A phenylalanine on a helix, flanked by charged residues and close to a sheet, marks this site on the target, a PAS domain S-box protein from Salinarimonadaceae. The binder is a 65-residue, three-helix miniprotein.

Target sequence: MTVVGHVSRFAEDLNTTVLVTDTDFSAAGPKILYANPAVEALTGHPRESVIGRSPKILQGKATSPFTRKAMSAALRSGRPFHTCVTNYRADGSPYLCELDIRPLRNADGEIEAYISFEREVERRRVRARPGENTRYRPVDPGLEDEARNQLAGLDVFSTPLD

Starting binder: MKLSPKERQVLRIILYVLIRWNPSAARRLIRRVLRRLTDPEEIEEHAKEYEEIFKEVEEEVEEEE

This is the structural model for those sequences.
Amino acid sequence: MTVVGHVSRFAEDLNTTVLVTDTDFSAAGPKILYANPAVEALTGHPRESVIGRSPKILQGKATSPFTRKAMSAALRSGRPFHTCVTNYRADGSPYLCELDIRPLRNADGEIEAYISFEREVERRRVRARPGENTRYRPVDPGLEDEARNQLAGLDVFSTPLD
Amino acid sequence: MKLSPKERQVLRIILYVLIRWNPSAARRLIRRVLRRLTDPEEIEEHAKEYEEIFKEVEEEVEEEE
Repeated sequence: MTVVGHVSRFAEDLNTTVLVTDTDFSAAGPKILYANPAVEALTGHPRESVIGRSPKILQGKATSPFTRKAMSAALRSGRPFHTCVTNYRADGSPYLCELDIRPLRNADGEIEAYISFEREVERRRVRARPGENTRYRPVDPGLEDEARNQLAGLDVFSTPLD
Repeated sequence: MKLSPKERQVLRIILYVLIRWNPSAARRLIRRVLRRLTDPEEIEEHAKEYEEIFKEVEEEVEEEE
């Protein structure tokens, strides 16, 4: 089973956007190997249209060159990269994107792909609650409460979530 | 049937991010994966395995705070 097969098994139905890319750091790459359906609501691009293209298609002139360089350095070294960047929807409108990128390794420990998690955030206008990011909040926080209620009847967990 | 090493790697990474961003989605993911199983004995064994993984990842998230 391919790395895409393994990721899609878990990520296909998530409301959080998940992308998988190859490891090609050339000018043409990296290329998106997988995007779950949530990419459409976040970016305005049909999921099929992003496959085979670089995540750079979501970036624009307001995306910091310093952040791009830091991202490349972290990923080449095999470290996770977590940041907020300005991205652009298919209609050209900007949005602030929190992204968390992590390597996926083969049995030999070599990086074979990267998995990226993305969500739209906004800068906080009021003080964050304990345990929350101090500068950013998610754009759609209500989904967390609804999903928590839907899971309340399950006995598969012994560990509470906050 | 136990998770393969690759499945475990992928699941742990997804859970790590979800527990931080959308904890209810993390629980929903586990429920959905378990619902794919049809054998009651297999469901119970996998539920224990997934519960262990979830707890381990949750502790990792807490340590990063």

All structures and binding changes here are computed predictions, not experimental observations. Each round makes swaps in the incumbent, the best binder so far.

Problem: Binder Leu29 rests on target Phe10, while Ser4, Arg27 and Arg31 of the binder make little or no contact. How does S4I/R27K/L29R/R31G fare?

Solution: It ranks worse. The binder shifts, its Arg29 pairing with target Glu144 and its Lys27 meeting target Phe157. The salt bridge may not repay the lost hydrophobic contact.

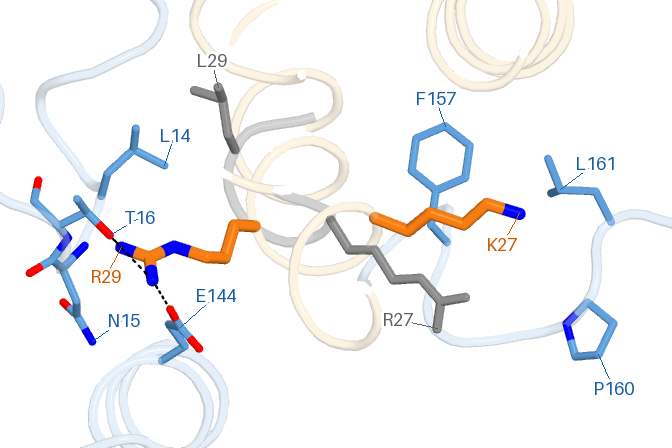
R27K/L29R near target Leu14, Glu144 and Phe157, with old side chains gray, new ones orange and target residues blue. Throughout, dashed lines are the polar contacts of just the one model drawn; the description keeps to bonds found in a majority of the models.

Problem: Binder Glu7 pairs with target Arg9, binder Arg36 lies near that same charge, and binder Leu29 touches target Phe10. What comes of E7Q/L29Q/R36Q?

Solution: The ranking worsens. In a shifted pose, binder Gln7 meets target His6 and binder Gln29 hydrogen-bonds to target Phe10's backbone. Losing the salt bridge and leucine packing probably outweighs any relief from repulsion.

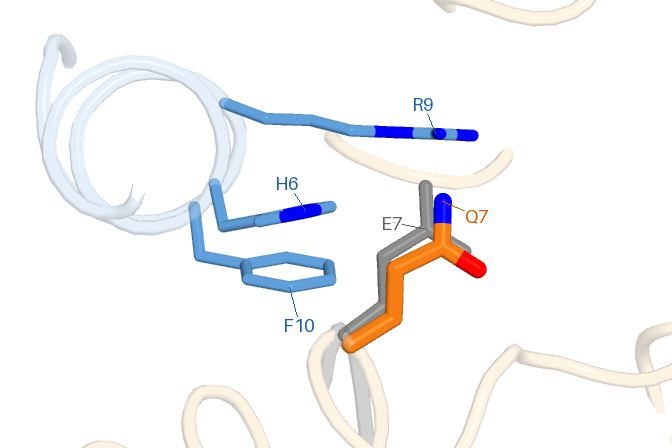
E7Q beside target His6, Arg9 and Phe10.

Problem: Binder Phe54, Lys55 and Glu58, on helix 3, lack lasting target contacts. Does F54Y/K55R/E58L matter?

Solution: The ranking hardly moves, and the incumbent stays. Binder Tyr54 reaches target Leu154 and Phe157, apparently adding little.

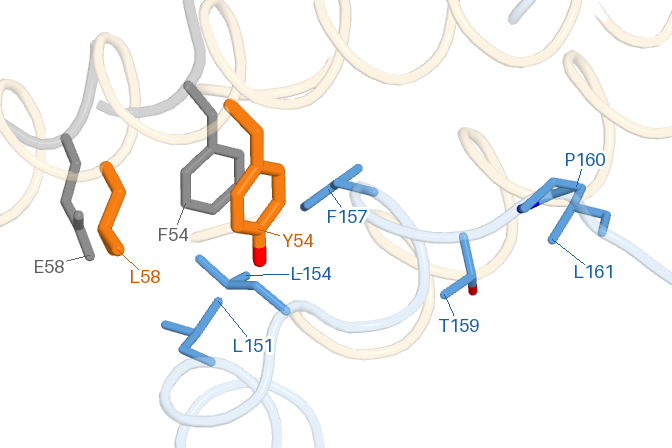
F54Y/E58L near target Leu151, Leu154 and Phe157.

Problem: Binder Glu7 pairs with target Arg9, and binder Ile13 and Val17 cover target Phe117. Where does E7D/I13S/V17P land?

Solution: It ranks far worse. Binder Asp7 adds a hydrogen bond to target His6, but binder Ser13 only grazes the sheet. The proline retains contact yet probably strains helix 1, since it cannot donate a backbone hydrogen bond.

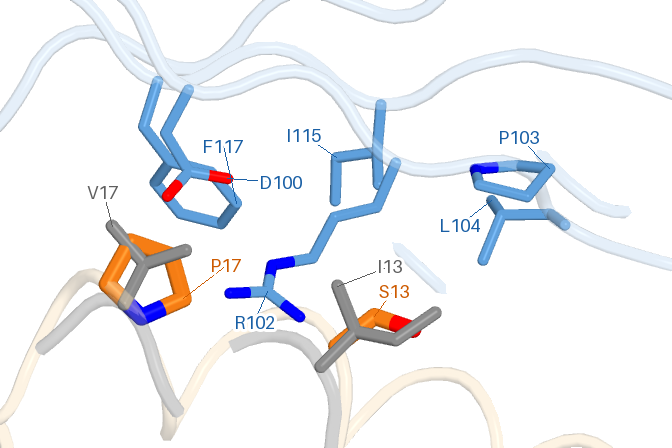
I13S/V17P facing target Asp100, Arg102 and Phe117.

Problem: Binder Ile13 and Val17 lie against target Phe117, while binder Ile30 has no stable partner. What about I13T/V17N/I30Q?

Solution: It roughly ties, leaving the incumbent in place. Binder Thr13 and Asn17 still touch the ring, and the asparagine hydrogen-bonds to target Asp100, perhaps offsetting the cost of burying polar groups.

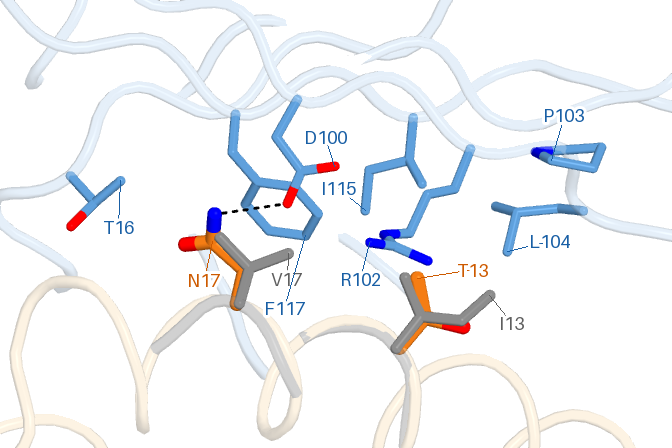
I13T/V17N facing target Asp100, Leu104 and Phe117.

Problem: Binder Glu7, Gln9 and Leu11 engage target Arg9, the Arg105 backbone and Phe10, respectively. What follows E7L/Q9W/L11W?

Solution: The variant ranks far worse, and no reliable binding arrangement emerges. Lost polar bonds or tryptophan bulk could be responsible.

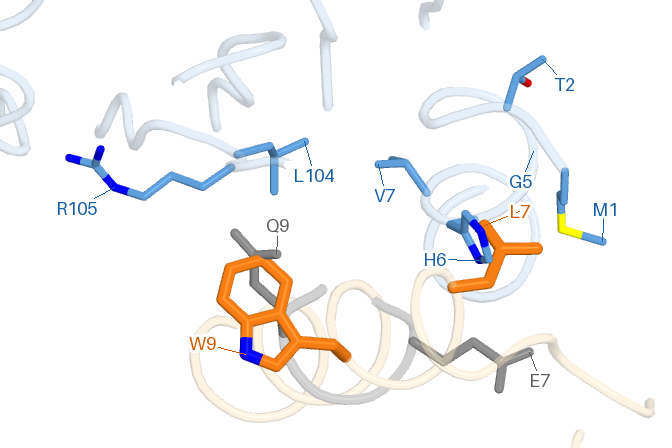
E7L/Q9W overlaid on the incumbent's pose, near target His6, Leu104 and Arg105.

Problem: Binder Glu7 and Val33 touch target Phe10, while binder Leu37 makes no regular contact. How does E7D/V33A/L37F compare?

Solution: It ranks better and becomes the incumbent. Binder Asp7 keeps the salt bridge to target Arg9 and hydrogen-bonds to target His6; the other new residues lack steady partners. The shorter acid may fit better, though no swap is isolated.

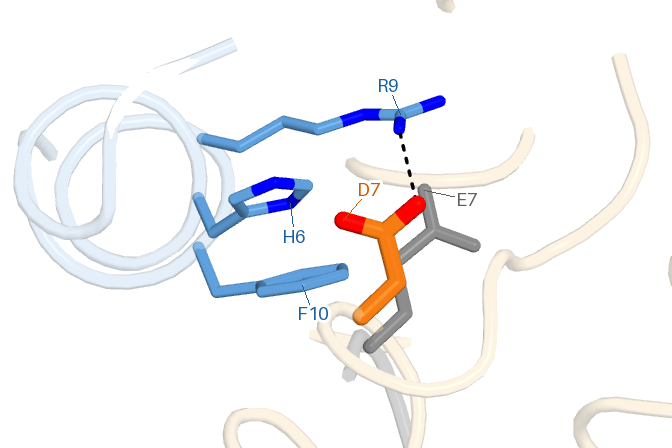
E7D among target His6, Arg9 and Phe10.

Problem: Binder Lys6 bonds to target Glu112 and the Arg105 backbone, binder Ile14 touches target Ile115 and Phe117, and binder Glu65 is free. What does K6P/I14A/E65F do?

Solution: It ranks about level and is not kept. The pose moves, the lysine's bonds vanish, and binder Ala14 retains target Phe117. The contacts do not explain why the losses cost so little.

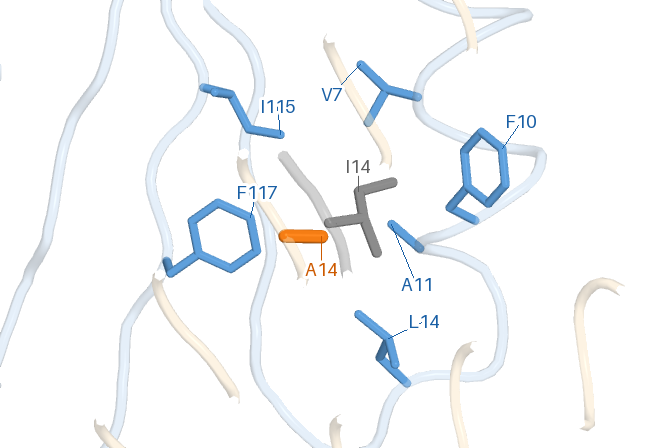
I14A near target Phe10, Ile115 and Phe117.

Problem: Binder Val10 nestles among target His6, Val7 and Phe10, binder Asn22 is unengaged, and binder Pro23 touches target Ala147. How does V10M/N22Q/P23M rank?

Solution: Far worse. Binder Met10 also reaches target Leu104, but binder Gln9 loses that leucine and its hydrogen bond, suggesting crowding. Binder Met23 gives up the proline's contact too.

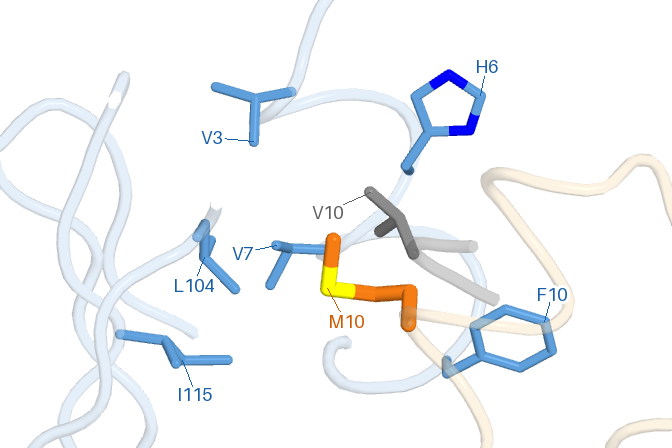
V10M among target His6, Val7, Phe10 and Leu104.

Problem: Binder Leu3 and Asp7 touch target Phe10, and binder Trp21 spans target Thr16, Glu98 and Phe117 through Arg119. What results from L3A/D7F/W21F?

Solution: A far worse ranking, with a shifted pose. On the binder, Ala3 loses contact, Phe7 forfeits the acid's bonds and Phe21 covers less target. All three may contribute.

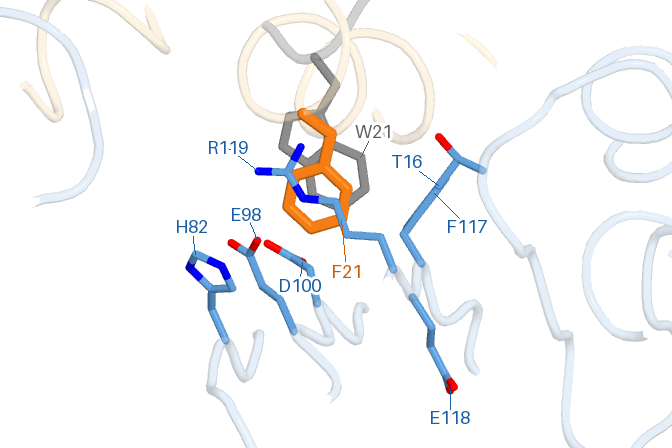
W21F against target Thr16, Glu98, Phe117 and Arg119.

Problem: Binder Val10 and Leu11 press on target Phe10, while binder Arg20 has no consistent partner. How does V10K/L11F/R20N fare?

Solution: It ranks far worse and cannot be placed with confidence. Forcing lysine's charge into a largely nonpolar spot is a plausible cause.

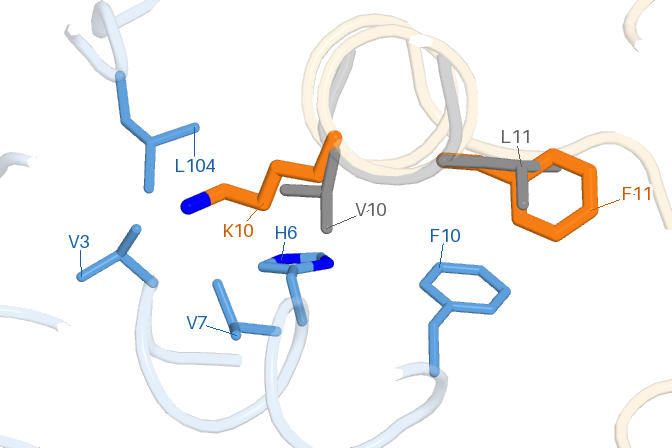
V10K/L11F overlaid on the incumbent's pose, near target His6, Val7 and Phe10.

Problem: Binder Arg36 hydrogen-bonds to target Arg9's backbone, close to its like charge; binder Asn22 and Glu65 are unengaged. What about N22D/R36K/E65T?

Solution: This set ranks better and is carried forward. Binder Lys36 makes no lasting contact, binder Asp7 settles against target Arg9, and binder Asp22 brushes target Thr16. Eased repulsion may help, although removing this charge in round 2 did not save that variant.

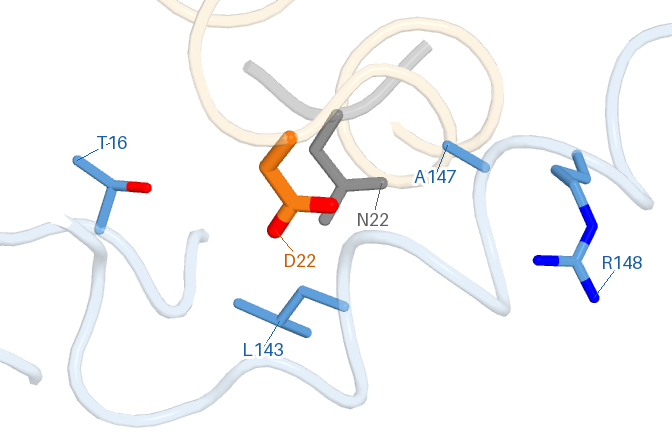
N22D near target Thr16, Ala147 and Arg148.

Problem: Binder Asp7 bonds to target His6 and Arg9, while binder Val17 and Ile30 touch target Phe117 and Phe157, respectively. Where does D7F/V17R/I30G land?

Solution: It ranks worse. The pose shifts, and binder Arg17 pairs with target Asp100 but nears positive target Arg102. Binder Arg20 loses its own bridge to that aspartate, so little seems gained to offset the lost acid and isoleucine.

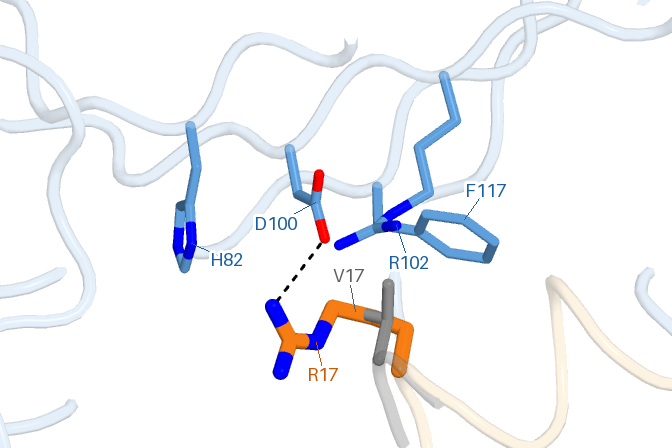
V17R beside target Asp100, Arg102 and Phe117.

Problem: Binder Ser24 grazes target Ala147, binder Arg27 touches target Leu151, and binder Arg35 is free. What does S24A/R27K/R35K change?

Solution: The ranking is essentially unchanged, so the incumbent remains. Binder Ala24 and Lys27 lean on target Ala147 and Phe157, respectively, seemingly an even trade.

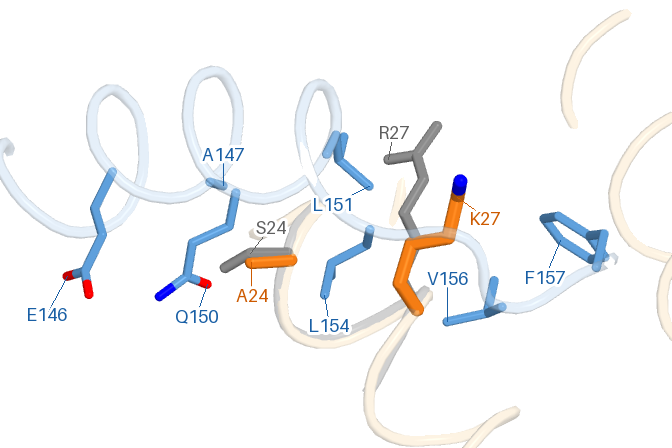
S24A/R27K near target Ala147, Leu151 and Phe157.

Problem: Binder Leu11 and Ile14 both contact target Phe10, while binder Leu34 lacks a target partner. What follows L11K/I14N/L34R?

Solution: The design ranks far worse, with no dependable pose. Three polar replacements probably spoil the hydrophobic face or the binder's own fold.

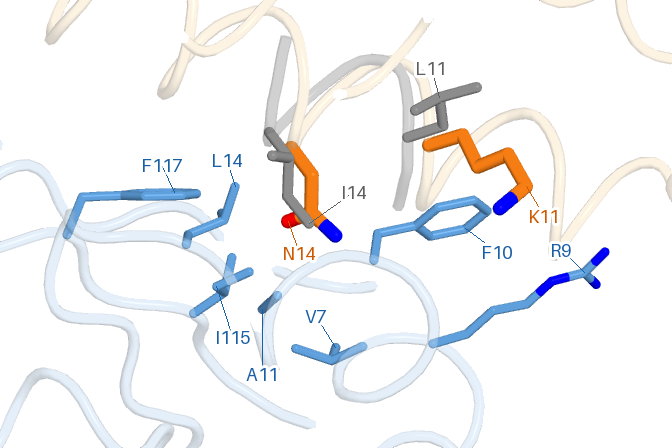
L11K/I14N overlaid on the incumbent's pose, near target Phe10, Ile115 and Phe117.

Problem: Binder Ile13 touches target Arg102 and Phe117, binder Glu51 skims target Phe157, and binder Ile43 and Glu64 are unengaged. How does I13V/I43Y/E51K/E64D compare?

Solution: It ranks better and takes over. Binder Val13 keeps both contacts, binder Tyr43 meets target Thr159 and hydrogen-bonds to target Val156's backbone, and binder Lys51 lies along target Phe157. Engaging this loop may explain the gain, but the swaps are not separated.

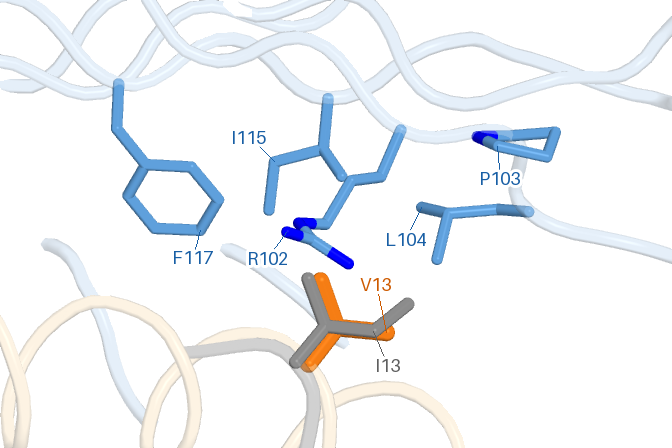
I13V against target Arg102 and Phe117.

Problem: Binder Val13 and Trp21 lie on the sheet, binder Asp22 brushes target Arg148, and binder Arg31 touches target Val156. What comes of V13I/W21V/D22Q/R31M?

Solution: The ranking worsens. Binder Gln22 hydrogen-bonds to target Thr16, but binder Val21 retains only target Arg119. The other two swaps preserve their contacts, making the missing tryptophan ring the likeliest cause.

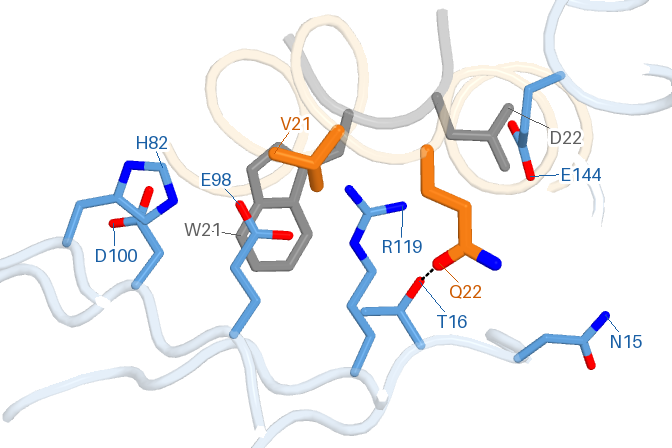
W21V/D22Q near target Thr16, Glu98 and Arg119.

The best design, from round 16, carries E7D/I13V/N22D/V33A/R36K/L37F/I43Y/E51K/E64D/E65T. It ranks far better than the start, with a confidently predicted interface.

Final binder: MKLSPKDRQVLRVILYVLIRWDPSAARRLIRRALRKFTDPEEYEEHAKEYKEIFKEVEEEVEEDT

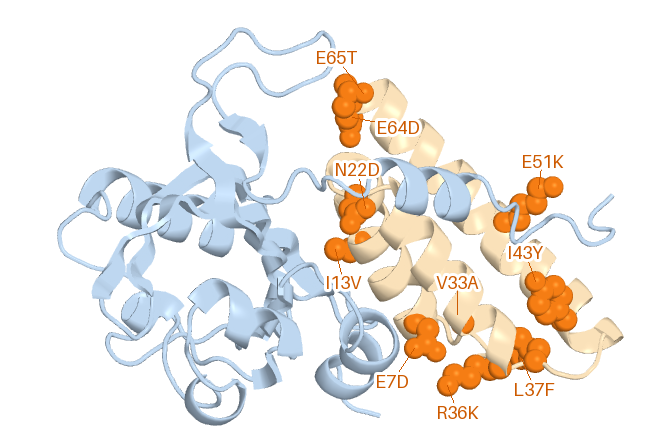
The final complex, with the target pale blue, the binder pale orange and side chains changed from the start as orange spheres.

The predictions favor a first helix whose hydrophobic face, Val10, Leu11, Val13, Ile14 and Val17, covers target Phe10 and Phe117. Around it, they favor a short acid at binder position 7 for target His6 and Arg9, glutamine at binder position 9 for target Arg105's backbone, and a broad tryptophan at binder position 21 across the sheet. Binder Tyr43 and Lys51 appear useful against the target's C-terminal loop.

Because swaps always came in groups, these preferences are inferences. Modest polar residues seem tolerated at binder positions 13 and 17, as does alanine at 14. In the binder, the predictions argue against long side chains at 10, proline at 17, smaller residues at 21, polar residues at 29, replacing Leu11 and giving up the acid at 7.